# Side-chain swaps in a nanobody against ribosomal protein bL21

The modelled nanobody covered a β-sheet surface of bacterial large ribosomal subunit protein bL21, where an exposed strand edge and hydrophobic side chains lay beside charged residues. All structures and binding effects described here were computed, and none was tested experimentally.

Target sequence: MYAVVKTGGKQFRVSVGDVLFVEKLIAEVDSTVELTEILAVSNGETLTVGKPMVEGAKVLAKVVAQGKAKKVIVFKYKRKKDYRRKNGHRQPYTKILIEKIEA

Starting nanobody: EVQLLESGGGEVQPGGSLRLSCAASGFTVSEVFMSWYRQAPGKQREWVSEIEPDGRTDYAESVKGRFTISRDNAKNTLYLQMSSLRAEDTAVYYCAKLRLEDMVLSPDHWGQGTLVTVKP

Structure prediction before any mutation:
């Protein structure tokens, strides 16, 4: 069973037990968040595709960490010597654990 | 061929300690995300802890301060040091190798599990 969720302008195919690095969510560590922009849900036999969203579907996720990605601004030049000073914007992210898919 | 073998489970009194091991083969533990999960009787498997390739660790709130995930790269082995054990820690413990794809970490291989029983 999996769902396609949209958050932070990106789509993720997720199953229970997966961990995601998403655009920052305003939530405390260890709290549960609901992801309600569900584009599709598969139960393994059928795929329900939303128009645009699958009505009544949601994904419950636990916030594991709030952080800043060290590599969001890393491009081909991240490995240059010039990068020795504290440098680069760290894009805020939220690490979440998928606990339940309700469809 | 990826293989994961957990060991170190057993019976322990409340407040006791155990160290779980997960011997890995077919890949290098320090190059991937590794996690511990557990499953109590009649419950869904739940995430416990994770170690990232760079050594960063995260824990479920219910085990923070009591459990420590670590690895020994020379032995290619993942560990879970458990202390201050409680009855609610009783479960089969599984190590998992994770795959990172498009910012999603998914378990792609599991061990067979090792049983931890904390006596009432």
């Amino acid at each position: 069973m999996y769902a396609v969720v949209k958050t932070g302008g990106k789509q993720f195919r997720v199953s229970v037990g997966d961990v995601l690095f998403v655009e920052k969510l305003i939530a405390e560590v260890d709290s549960t968040v609901e992801l309600t922009e569900i584009l599709a849900v598969s139960n393994g036999e059928t795929l329900t595709v939303g128009k645009p969203m699958v009505e009544g579907a949601k994904v419950l996720a636990k916030v594991v960490a709030q952080g800043k990605a060290k590599k969001v601004i890393v491009f081909k030049y991240k490995r240059k010597k010039d990068y020795r000073r504290k440098n680069g914007h760290r894009q805020p992210y939220t690490k979440i654990l998928i606990e339940k898919i309700e469809a | 061929e990826v293989q994961l073998l957990e060991s170190g489970g057993g019976e322990v009194q409340p407040g006791g300690s155990l160290r779980l091991s997960c011997a890995a083969s077919g890949f290098t533990v320090s190059e991937v995300f590794m996690s511990w999960y557990r499953q109590a009787p009649g419950k869904q498997r739940e995430w416990v802890s994770e170690i990232e390739p760079d050594g960063r660790t995260d824990y479920a709130e219910s085990v923070k301060g009591r459990f420590t995930i670590s690895r020994d790269n020379a032995k290619n082995t993942l560990y879970l040091q458990m202390s201050s054990l409680r009855a609610e820690d009783t479960a089969v413990y599984y190590c998992a190798k994770l795959r990172l794809e498009d910012m999603v970490l998914s378990p792609d291989h599991w061990g067979q599990g090792t049983l931890v029983t904390v006596k009432p």

Numbering is sequential along each chain and follows no antibody scheme. Initially, the binder's CDR3 loop ran along target residues D18 to F21, CDR2 faced target K95, and framework W47 rested on target V64 and L97. Each round was compared with the current lead, the best design up to that point. All swaps were in the binder.

## Round 1: M103->G

CDR3 residue M103 lay against target F21, and their backbones shared a hydrogen bond. With glycine there, the binder was predicted to bind less strongly. No reliable pose emerged, and the swap was dropped. Glycine retains the backbone groups but may have left the loop too flexible.

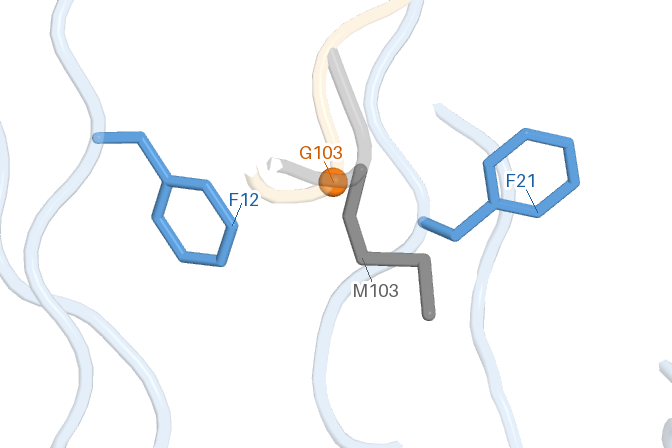
M103->G near target F12 and F21, with the old side chain in gray, the new residue in orange and target residues in blue. Only one of the repeated predictions is pictured each time, with dashes for its possible hydrogen bonds; only those that persist from model to model count as bonds in the text.

## Round 2: P107->Q

P107, further along CDR3, only grazed target D18. Introducing glutamine decreased predicted affinity, so the starting design remained the lead. The variant could not be placed with confidence. Proline restricts the backbone, and its role in shaping the loop may have outweighed its light contact.

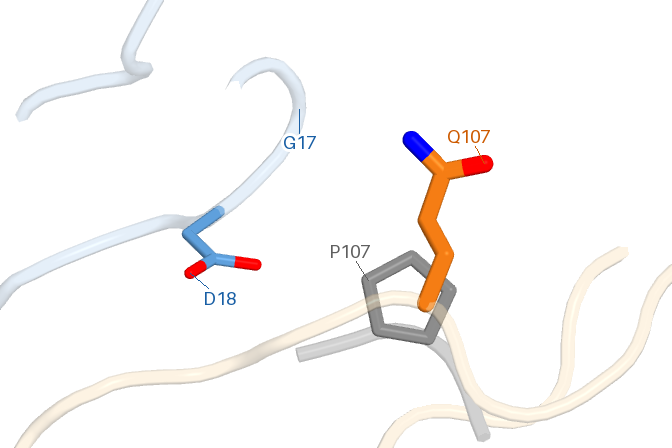
P107->Q beside target G17 and D18.

## Round 3: E50->L + R56->D + L100->V + V104->F

In CDR2, E50 formed a salt bridge with target K95, while R56 put a positive charge near that lysine. In CDR3, L100 touched target F21, and V104 nestled against target F12, D18 and L20. Predicted affinity after these swaps was greatly reduced, and they were discarded. No dependable pose was found. Losing the salt bridge or crowding position 104 could have contributed, but neither was isolated.

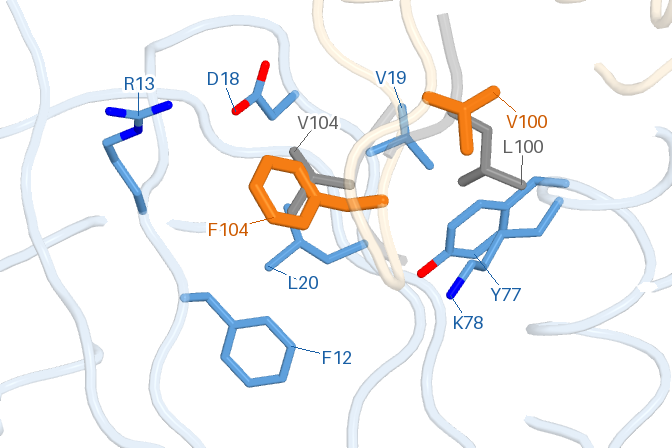
V104->F and L100->V with target residues including F12, D18, L20 and Y77.

## Round 4: D102->N

CDR3 residue D102 brushed target F12. Judged against the current lead, asparagine conferred improved predicted binding and was carried forward. N102 made only glancing contact with target Q11 and F12, which did not explain the gain. A neutral amide may have been easier to shield from water than a carboxylate.

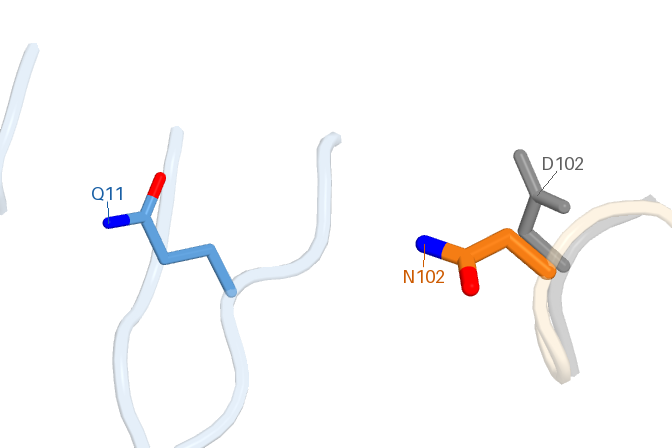
D102->N next to target Q11.

## Round 5: L105->D

L105 in CDR3 formed a backbone hydrogen bond with target V19, and its side chain covered target V19 and F21. For the binder carrying aspartate, modelled association was strongly disfavored relative to the lead, and leucine stayed. The pose was unresolved. A charged group probably suited this hydrophobic patch poorly, since it would shed water without gaining a partner.

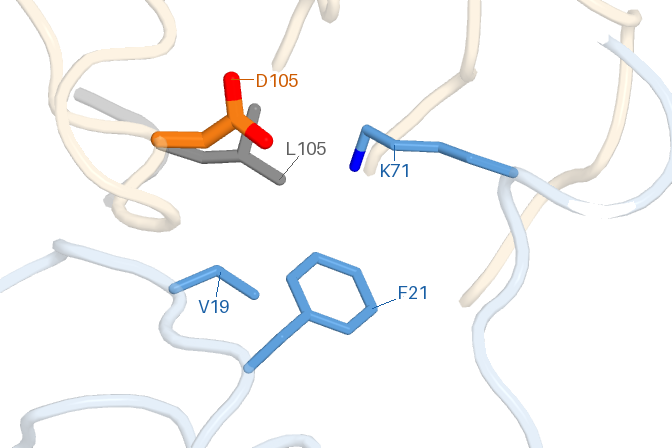
L105->D with target V19, F21 and K71.

## Round 6: V104->W

Binder V104 sat among target F12, D18 and L20. Introduced at this position, tryptophan gave a severely compromised predicted affinity and was not kept. No credible binding geometry emerged. The indole was probably too bulky to let the neighboring backbone pair with the target strand.

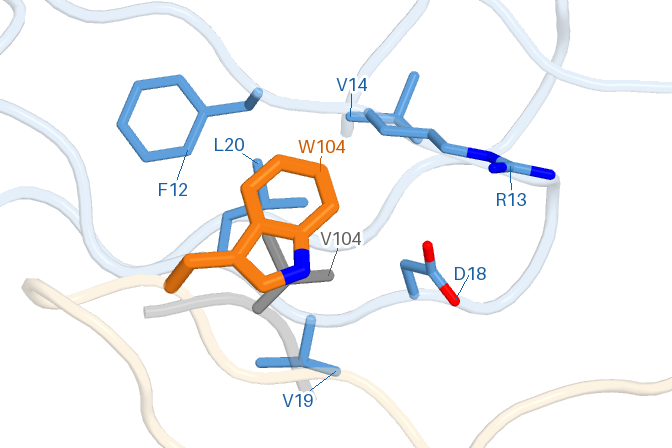
V104->W amid target F12, R13, V14, D18, V19 and L20.

## Round 7: E31->D + R56->D + E101->Y + M103->G

E31 in CDR1 and E101 in CDR3 had no persistent target contacts. Binder R56 now lay near the like charge of target K70, and M103 held target F21 through backbone and side chain. Edited at all four positions, the binder was expected to bind far less strongly, and the lead stood. Its placement was uncertain. Glycine was a plausible cause given round 1, although the other swaps may have contributed.

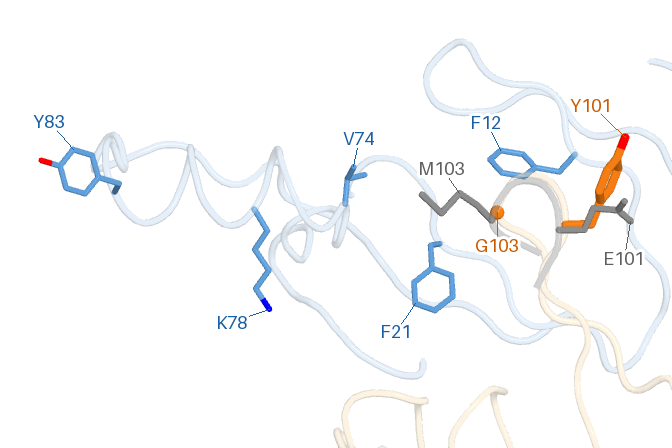
M103->G and E101->Y with target F12, F21, V74, K78 and Y83.

## Round 8: D54->Y + D58->E + L100->M + S106->N

In CDR2, D54 paired with target K70, while D58 paired with target K95 and touched target V64. In CDR3, L100 met target F21, and S106 hydrogen-bonded to target D18. Introducing these swaps sharply decreased computed affinity, and none was retained. Without a trustworthy pose the cause remained open, though removing an acid and lengthening short polar side chains could have disrupted their pairings.

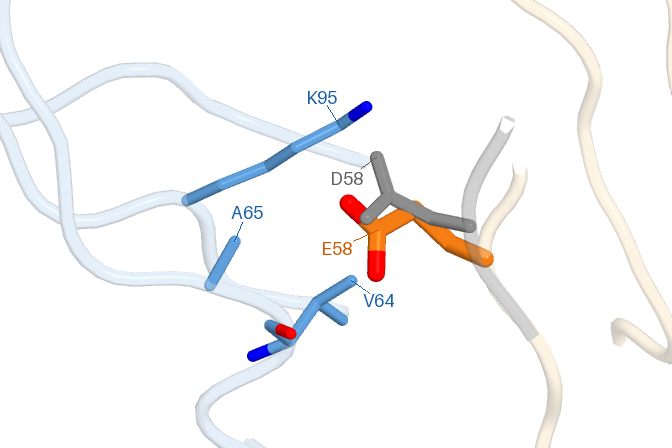
D58->E near target V64, A65 and K95.

## Round 9: F33->S + V104->W + L105->A + S106->R

F33 in CDR1 leaned on target F21. In CDR3, V104 contacted target F12, D18 and L20, L105 held target V19 and F21, and S106 hydrogen-bonded to target D18. Modelled affinity after the combined swap was much reduced, leaving the lead unchanged. No convincing pose was obtained. Tryptophan had already been damaging alone, and trimming the hydrophobic side chains around target F21 may have added to the cost.

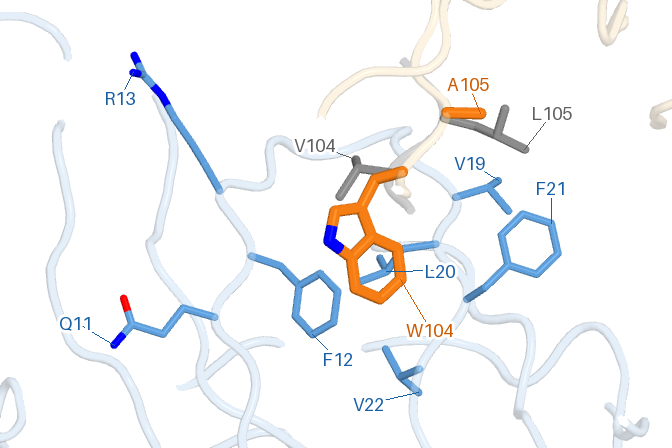
V104->W and L105->A, laid onto the earlier design's pose, with target residues including F12, V19, L20 and F21.

## Round 10: P107->L

Binder P107 lightly touched target G17 and D18. Against the current lead, leucine conferred diminished predicted binding and was set aside. L107 found no lasting contact. The framework also lost the hydrogen bond from Y37 to the backbone of target G17 and the salt bridge from binder K64 to target D30, suggesting that proline helped seat the wider interface.

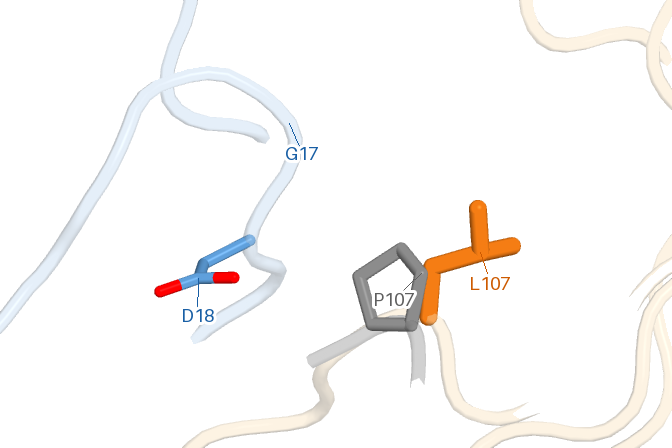
P107->L beside target G17 and D18.

## Round 11: M103->G

Glycine was tried alone again, now in the lead containing N102, where M103 still lay against target F21 and bonded to its backbone. For this variant, predicted association was strongly disfavored, and methionine stayed. The model gave no reliable pose. Lost packing and a looser loop were likely reasons, and this swap alone could have accounted for round 7.

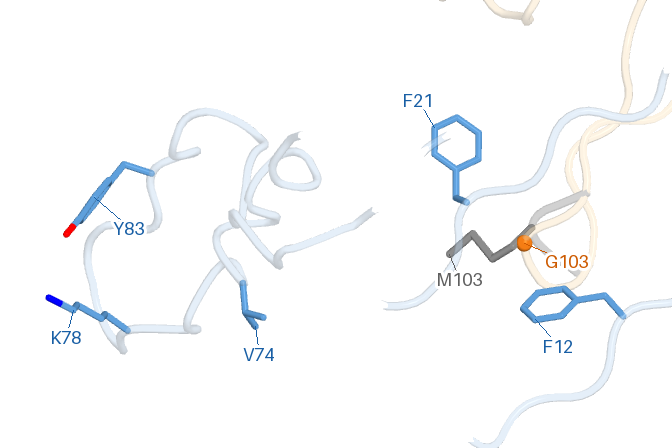
M103->G with target F12, F21, V74, K78 and Y83.

## Round 12: L100->Y

Binder L100 rested on target F21. Introduced in its place, tyrosine gave a compromised predicted affinity and was not adopted. Y100 still contacted target F21, but the salt bridge between binder K64 and target D30 disappeared. The local contacts did not explain the decline, although the larger ring may have nudged the binder.

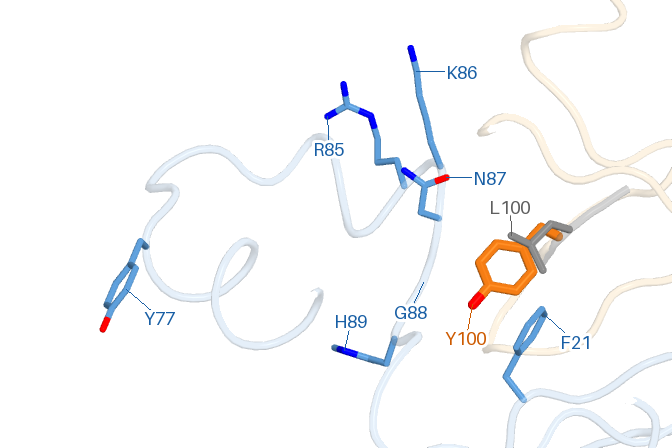
L100->Y with target residues including F21, Y77, R85 and H89.

## Round 13: E52->D + R56->D + L100->V + D108->I

In CDR2, E52 bridged target K70 and K95, and R56 sat near the positive charge of target K70. In CDR3, L100 touched target F21, whereas D108 had no stable contact. With these swaps, the binder was predicted to bind far more strongly, and it became the current lead.

The pose shifted. Binder D52 formed a salt bridge with target K71, which D56 just reached, while V100 and I108 made no steady contact. In the framework, Y37 settled against target G17, E46 paired with target K62, and W47 met target K95. Binder F33 left target F21, binder D58 left target V64, and binder E61 moved away from the like charge of target D30. Replacing arginine with an acid near several lysines plausibly helped, but no swap was isolated, and R56->D had also appeared in two rejected combinations.

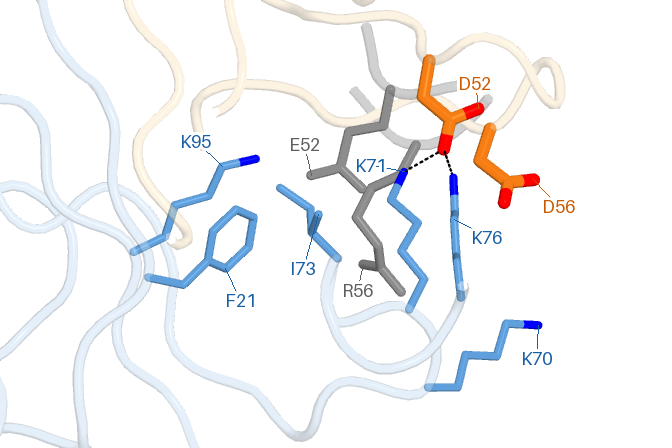
E52->D and R56->D with target residues including K70, K71, K76 and K95.

## Round 14: V104->A

In the shifted pose, binder V104 still fitted against target F12, D18 and L20. Introducing alanine decreased predicted affinity, so valine was kept. A104 reached only target L20. Binder L105 lost its packing against target V19, although M103 regained packing against target F21. Alanine apparently underfilled a site that tryptophan had overfilled.

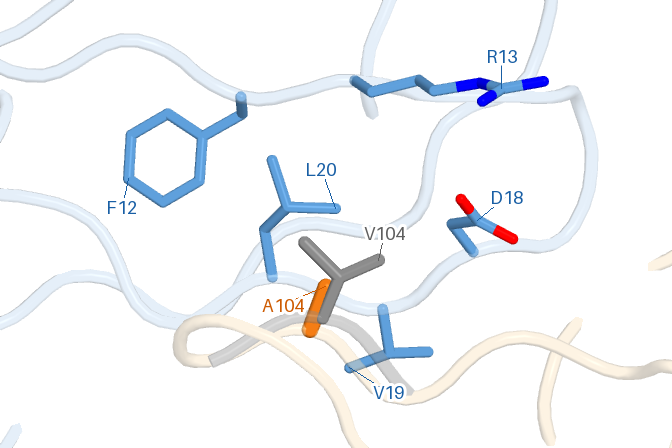
V104->A among target F12, R13, D18, V19 and L20.

## Round 15: E31->D + D52->E + E101->Y + M103->G

Binder E31 and E101 lacked stable contacts, D52 paired with target K71, and M103 shared a backbone hydrogen bond with target F21. Expected affinity after these swaps was reduced, and the lead was retained. G103 preserved the hydrogen bond, but D31, E52 and Y101 had no steady partners. The lost salt bridge, added loop flexibility or both may have been responsible.

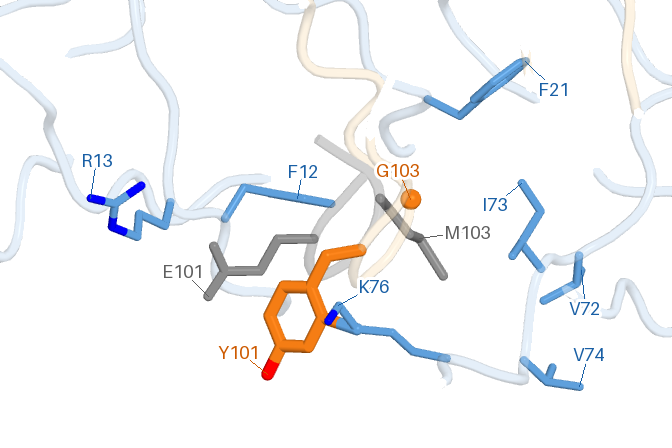
M103->G and E101->Y with target residues including F12, F21, I73 and K76.

## Round 16: D52->E + D58->Y + V100->L + V104->I

Binder D52 and D58 formed salt bridges with target K71 and K95, respectively. V100 had no regular partner, and V104 contacted target F12, D18 and L20. Judged against the current lead, the combination conferred diminished modelled binding and was dropped.

The pose moved again. Binder E52 paired with target K70 and K95, and D56 with target K70. Y58 lay against target V64, A65 and K95 and hydrogen-bonded to target K70. L100 reached target F21 and I73, while I104 kept valine's partners. However, the framework contacts from E46 to target K62, W47 to target K95 and E61 to target V29 were lost, and E61 returned beside the acidic target D30. These framework changes may have outweighed the new loop contacts.

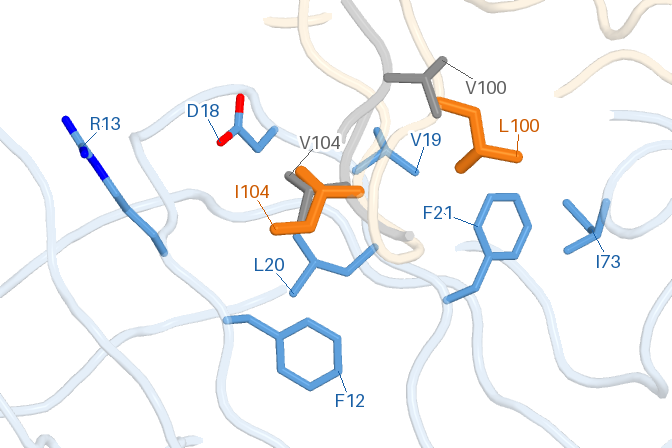
V104->I and V100->L with target residues including F12, L20, F21 and I73.

## Round 17: P107->A

Binder P107 now sat against target G17. For the binder carrying alanine, predicted association was heavily disfavored relative to the lead, and proline stayed. A107 had no persistent contact, binder Y37 lost its packing against target G17, and binder E46 lost its bridge to target K62. As with leucine, the effect spread to the framework, consistent with proline setting the loop's shape.

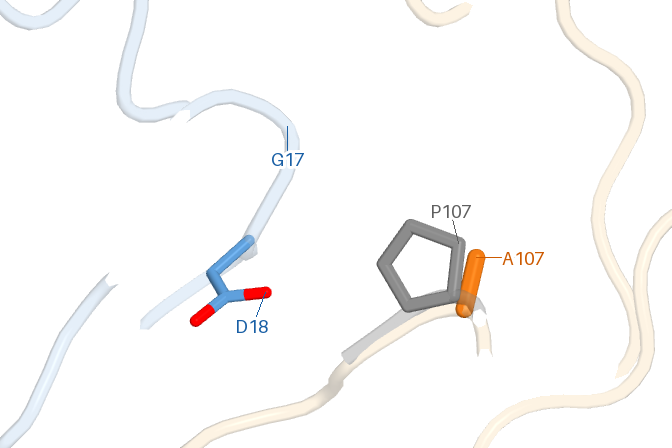
P107->A beside target G17 and D18.

## Final design: E52->D + R56->D + L100->V + D102->N + D108->I

The best design came from round 13 and included the swap from round 4. It was predicted to bind far better than the starting nanobody, with moderate confidence in the modelled interface.

Final sequence: EVQLLESGGGEVQPGGSLRLSCAASGFTVSEVFMSWYRQAPGKQREWVSEIDPDGDTDYAESVKGRFTISRDNAKNTLYLQMSSLRAEDTAVYYCAKLRVENMVLSPIHWGQGTLVTVKP

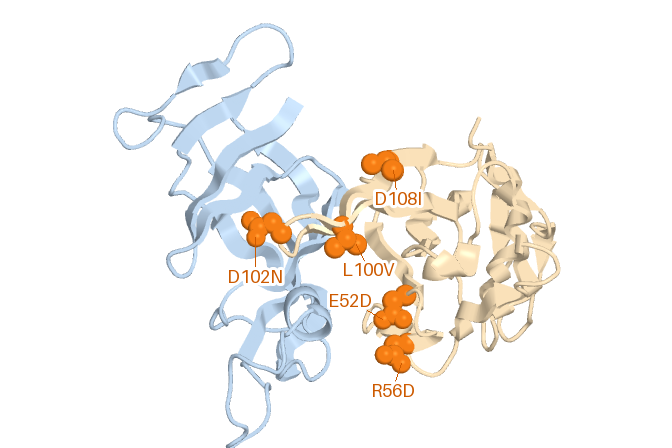
The whole final complex, with the target in pale blue, the binder in pale orange and side chains that differ from the start as orange spheres.

## What the predictions favored

The predictions favored a CDR3 that paired with the target's strand edge, joining the backbones of binder M103 and L105 to target F21 and V19. Methionine was preferred to glycine at 103. Position 104 suited a medium-sized hydrophobic side chain, with valine fitting against target F12, D18 and L20, and position 105 suited a nonpolar leucine. Binder S106 added a hydrogen bond to target D18, proline at 107 outperformed every replacement tried, and asparagine was preferred to aspartate at 102.

Toward the target's lysines, the favored surface was acidic. Binder E50 and D58 paired with target K95, D52 with target K71, D54 with target K76, and E46 with target K62, although none was tested alone. Framework aromatics completed the interface, with Y37 at target G17 and W47 across target V19, V64, K95 and L97.

The changes to avoid, according to these models, were glycine at binder position 103, very small or very bulky residues at 104, an acid at 105, tyrosine at 100 and loss of proline at 107, along with loop contacts gained at the expense of the framework's fit.